# Mutational analysis of an antibody Fv against a cupin domain

The target is a cupin type-2 domain-containing protein from the Terrabacteria group.

Target sequence: MRRRQEGSIMAQQTPVTQAGVFTNLASELPVVPKSTTSRVVLDNDLIRVVEFTFDAGELLTEHASPRAVVVQLLEGTMSFTVDGAESTLHVGDVVYLAPGTPHALVATTACRMSLVMVEAGAHLAGEN

Starting heavy chain (HC) and light chain (LC), each numbered sequentially: VH: QVQLQESGPGLVKPSQTLSLTCSFSGFSISTKSYGAGWIRQPSGKGLEWLAYINSNDKKHYNPSLKSRLTISKDTSKNQVSLKITSVTAADTAVYFCAREYLLRSDYWGQGTLVTVSS VL: DIQMTQSTSSLSASVGDRVTITCRASQRVDDFLAWYQQKPGKAVKLLIYYADQLASGVPSRFSGSGSGTDYTLTISSLQQEDFATYFCQQSLSIPVTFGQGTKLEIK

All structures and outcomes described here are computed, and none has been measured experimentally.

## 1. HC Tyr34Leu and LC Asp30Glu

The predicted affinity conferred by HC Tyr34Leu with LC Asp30Glu exceeds that of the starting design. Neither residue at HC 34 makes lasting contact with the target, and nor does LC Asp30. Glutamate, one methylene longer, hydrogen-bonds to target Ser38 and lies against Phe52, although LC Phe32 loses contact with target Leu60. The added reach plausibly explains the gain, but the mutations are not tested separately. Both enter the parent sequence.

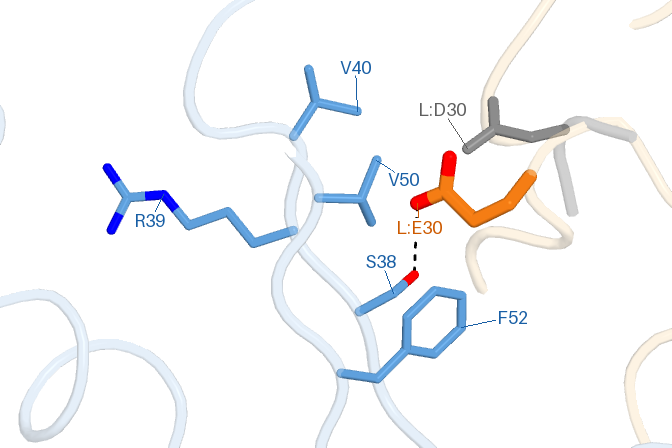
LC Asp30Glu, with the old side chain in gray, the new one in orange, and target residues including Ser38 and Phe52 in blue. These views use one predicted model apiece and draw its polar contacts as dashes; some don't hold up in repeat predictions, and the text doesn't count them.

## 2. LC Phe32Ile

LC Phe32Ile appears to hurt predicted binding severely and is discarded. Phenylalanine rests against target His63, whereas the isoleucine variant cannot be placed reliably on the target. A branched aliphatic side chain may substitute poorly for a flat ring beside the imidazole.

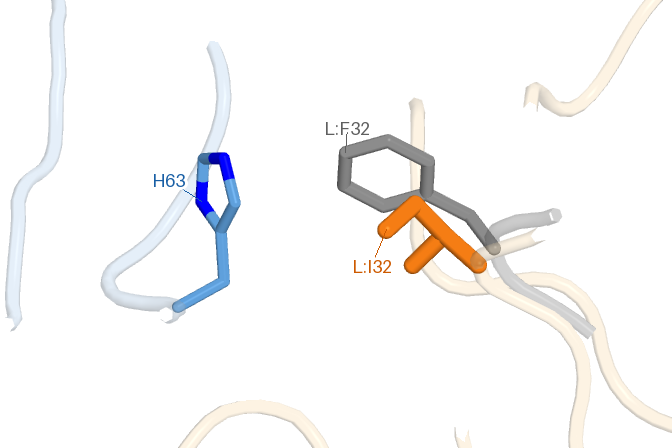
LC Phe32Ile beside target His63.

## 3. HC Lys58Tyr

Predicted affinity after HC Lys58Tyr is greatly reduced, and the parent sequence stands. The lysine has no persistent partner on the target, and the variant yields no dependable model of the complex, so the contacts do not explain the loss.

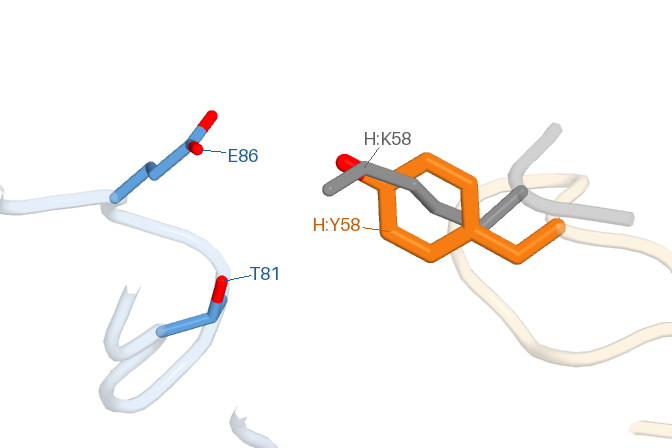
HC Lys58Tyr with target Thr81 and Glu86.

## 4. HC Ser33His

HC Ser33His confers a computed affinity above that of the parent sequence and is carried forward. The small serine in CDR-H1 only grazes target Glu62 and Pro102. Histidine fits against both and reaches target Asp83, forming hydrogen bonds with the acidic residues. Its ring probably suits this site by combining polar nitrogens for the acids with a flat surface for the proline.

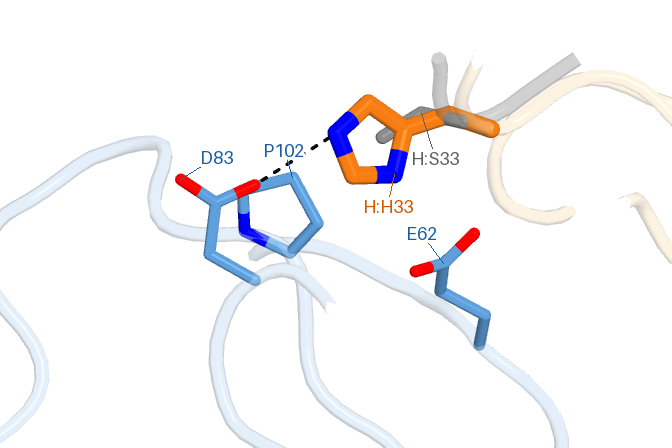
HC Ser33His with target Glu62, Asp83 and Pro102.

## 5. HC Leu102Met

HC Leu102Met seems to weaken modelled binding, so leucine is retained. Both side chains at this CDR-H3 position meet target Glu62, His63 and Pro102, but in the variant HC His33 no longer sits closely against target Asp83. The longer, more flexible methionine may fit less snugly and disturb the histidine, which shares this patch.

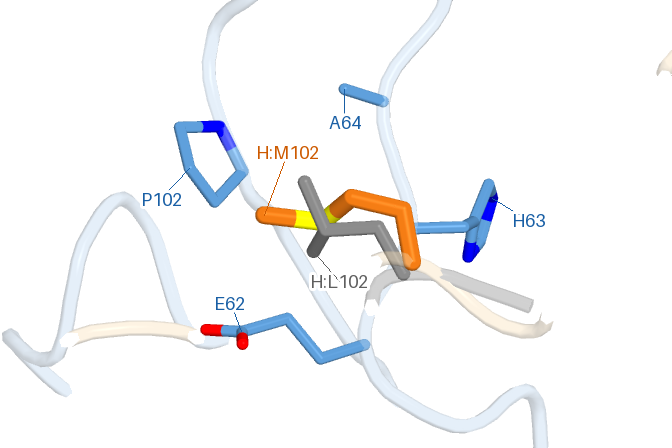
HC Leu102Met with target Glu62, His63, Ala64 and Pro102.

## 6. LC Arg28Lys and LC Phe32Met

Expected affinity after LC Arg28Lys with LC Phe32Met falls sharply, and neither is kept. Arginine leans on target Val40, while lysine merely brushes Ser38 and Arg39. Methionine preserves the contact with target His63 but offers it no ring. The result agrees with the aromatic preference suggested by round 2, although either mutation could be responsible.

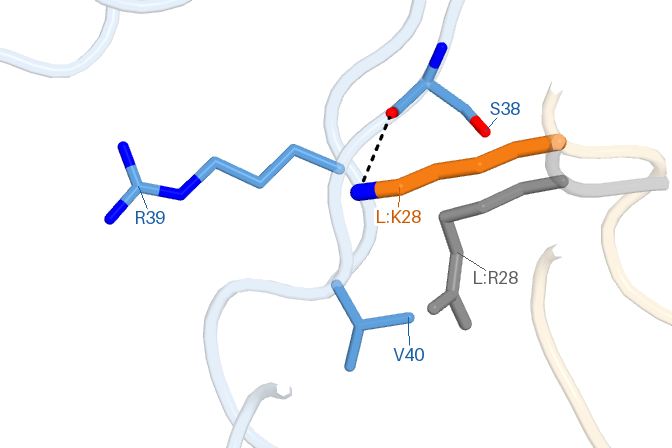
LC Arg28Lys with target Ser38, Arg39 and Val40.

## 7. HC His60Tyr

The predicted affinity conferred by HC His60Tyr roughly equals that of the parent sequence, which keeps histidine. Either ring at this CDR-H2 position lies against target Leu59 and Thr61, suggesting that the larger tyrosine provides much the same useful surface.

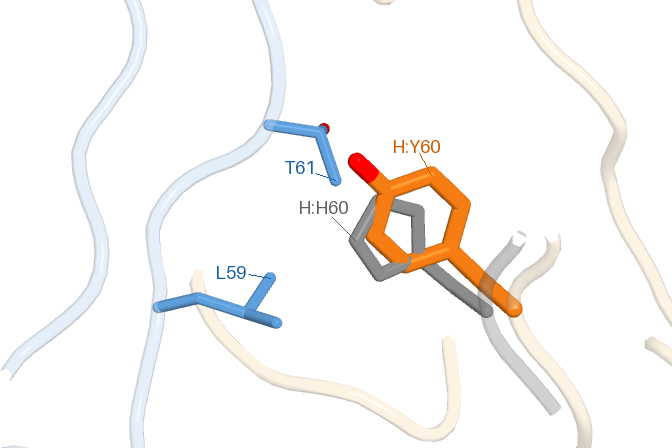
HC His60Tyr beside target Leu59 and Thr61.

## 8. HC Leu102Glu

HC Leu102Glu appears to impair computed binding greatly and is set aside. Leucine covers target Glu62, His63 and Pro102, whereas the variant has no well-defined bound arrangement. A carboxylate here would probably be costly to strip of water and might be repelled by target Glu62.

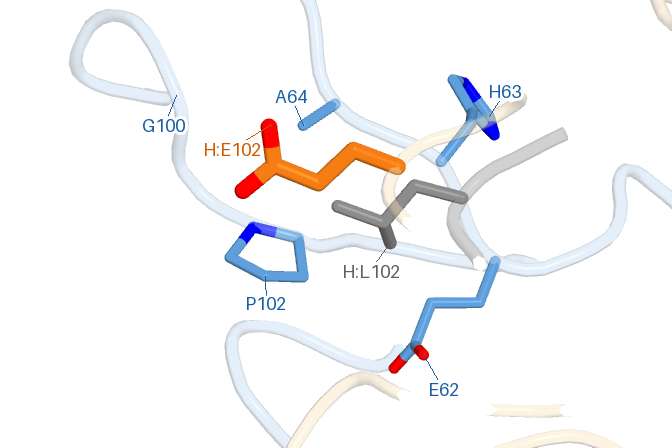
HC Leu102Glu with target residues including Glu62, His63 and Pro102.

## 9. LC Tyr50Ile and LC Ser93Asp

Modelled affinity after LC Tyr50Ile with LC Ser93Asp is much lower, leaving the parent sequence unchanged. In the parent, the tyrosine rests on target Pro66 and the serine lightly touches target Thr36 and Glu58. The variant's placement is too uncertain to assign contacts. Removing a ring from beside the proline and adding an acid near Glu58 are both plausible causes, which this round cannot separate.

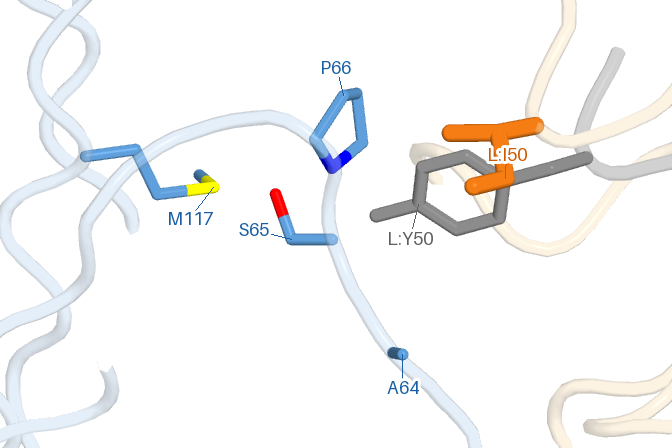
LC Tyr50Ile with target Ala64, Ser65, Pro66 and Met117.

## 10. HC Lys58Phe

The computed affinity conferred by HC Lys58Phe trails far behind that of the parent sequence, so lysine stays. As in round 3, there is no stable lysine contact to lose, and the variant cannot be positioned with confidence. Since phenylalanine and tyrosine fare alike, the aromatic ring is a likelier cause than the hydroxyl.

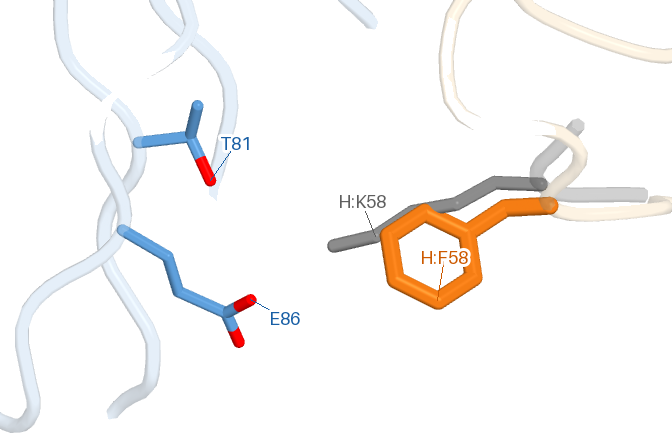
HC Lys58Phe, laid onto the earlier design's pose, with target Thr81 and Glu86.

## 11. HC Lys58Glu and LC Ile94Tyr

Together, HC Lys58Glu and LC Ile94Tyr seem to hurt predicted binding and are not retained. Glutamate, like lysine, finds no consistent target partner. Tyrosine settles against target Leu59 and Thr61, which isoleucine only skims. Meanwhile, LC Tyr50 gains contact with target Ser65 and HC His60 loses target Thr61. The new ring may compete with HC His60, or the charge reversal may carry its own cost.

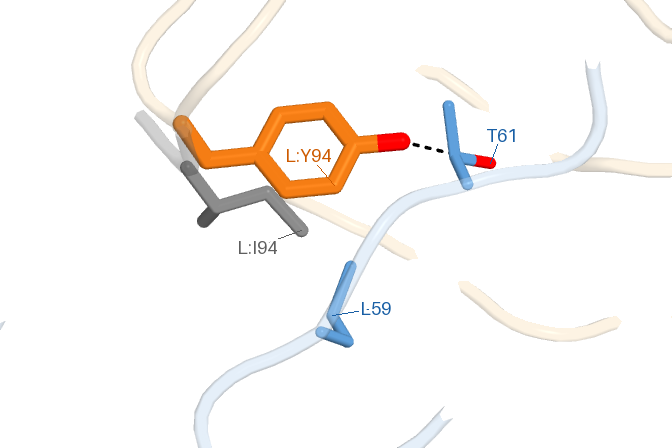
LC Ile94Tyr with target Leu59 and Thr61.

## 12. HC Leu103Ala

Predicted affinity after HC Leu103Ala is improved, and the mutation joins the parent sequence. Leucine lies against target His63, whereas alanine forms a backbone-to-backbone hydrogen bond with target Glu62. The smaller side chain probably lets the CDR-H3 main chain approach more closely, trading a packing contact for a more favorable polar one.

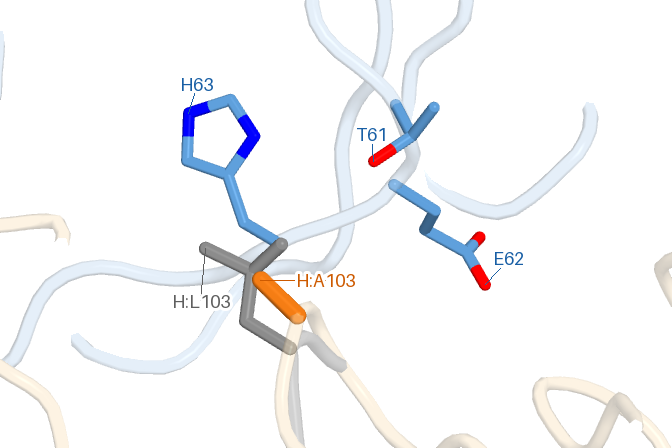
HC Leu103Ala with target Thr61, Glu62 and His63.

## 13. HC His60Tyr

With HC Ala103 present, the expected affinity conferred by HC His60Tyr approximately matches that of the parent sequence. Histidine now contacts only target Leu59, while tyrosine also reaches Thr61. The wider contact brings no evident advantage, and histidine again remains.

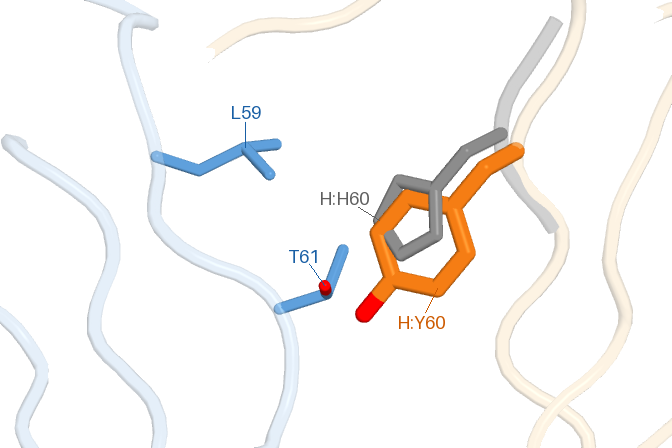
HC His60Tyr with target Leu59 and Thr61.

## 14. HC Leu102Ser

HC Leu102Ser appears to weaken modelled binding severely and is discarded. Serine keeps the contact with target His63 and hydrogen-bonds to the backbone of Ala64, but leucine's contacts with Glu62 and Pro102 disappear and the antibody shifts on the target. Taken with rounds 5 and 8, this suggests that both the nonpolar bulk and the shape of leucine matter.

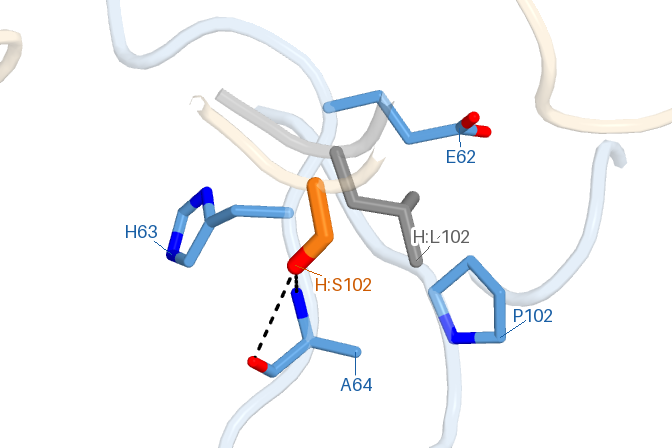
HC Leu102Ser with target Glu62, His63, Ala64 and Pro102.

## 15. LC Glu30Lys

Computed affinity after LC Glu30Lys is greatly reduced, so glutamate is kept. Its hydrogen bond to target Ser38 and contact with Phe52 give way to a lysine close to target Arg48. The binding geometry changes, and LC Arg28 also comes near that arginine. Repulsion among these positive charges probably compounds the loss of contacts.

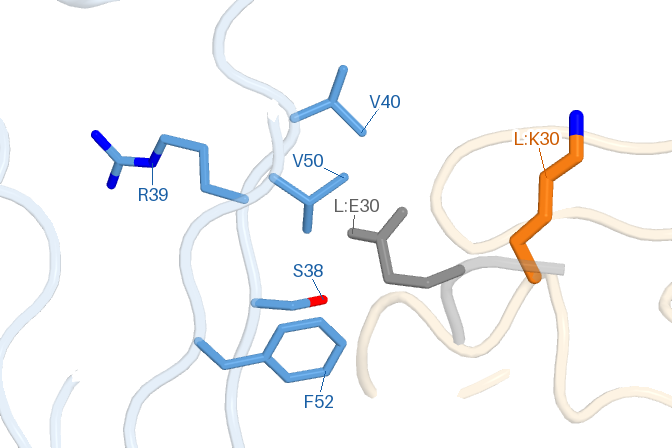
LC Glu30Lys with target residues including Ser38, Val40 and Phe52.

## The resulting design and what the target favors

The best design emerges from round 12 and carries HC Ser33His, HC Tyr34Leu, HC Leu103Ala and LC Asp30Glu. It is predicted to bind far better than the starting design, and its interface is modelled with confidence.

Final sequence: VH: QVQLQESGPGLVKPSQTLSLTCSFSGFSISTKHLGAGWIRQPSGKGLEWLAYINSNDKKHYNPSLKSRLTISKDTSKNQVSLKITSVTAADTAVYFCAREYLARSDYWGQGTLVTVSS VL: DIQMTQSTSSLSASVGDRVTITCRASQRVEDFLAWYQQKPGKAVKLLIYYADQLASGVPSRFSGSGSGTDYTLTISSLQQEDFATYFCQQSLSIPVTFGQGTKLEIK

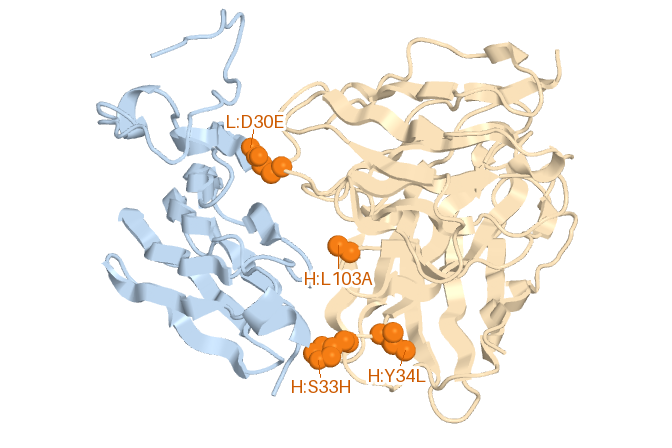
The final complex, with the target in pale blue, the antibody in pale orange, and side chains that differ from the start as orange spheres.

The predictions favor a heavy chain fitted closely around target Glu62, His63, Asp83 and Pro102. This calls for a hydrogen-bonding histidine at HC 33, a branched, nonpolar leucine at HC 102, and a small residue at HC 103 that allows backbone pairing. HC Lys32 adds a salt bridge to target Asp83, while histidine and tyrosine serve about equally at HC 60, beside target Leu59.

On the light chain, they favor glutamate at LC 30, long enough to reach target Ser38 and Phe52, and apparently an aromatic ring at LC 32 against target His63. LC Asp31 forms a salt bridge with target Arg48, LC Arg28 meets target Val40, and LC Leu92 rests against target Thr36 and Leu60. LC Gln27 and LC Tyr50 hydrogen-bond to the target backbone at Thr36 and Ala64, respectively.

The predictions disfavor positive charge at LC 30 near target Arg48, a flexible, small polar or acidic replacement for HC Leu102, and aromatic rings at HC 58, even though the lysine there makes no lasting contact with the target.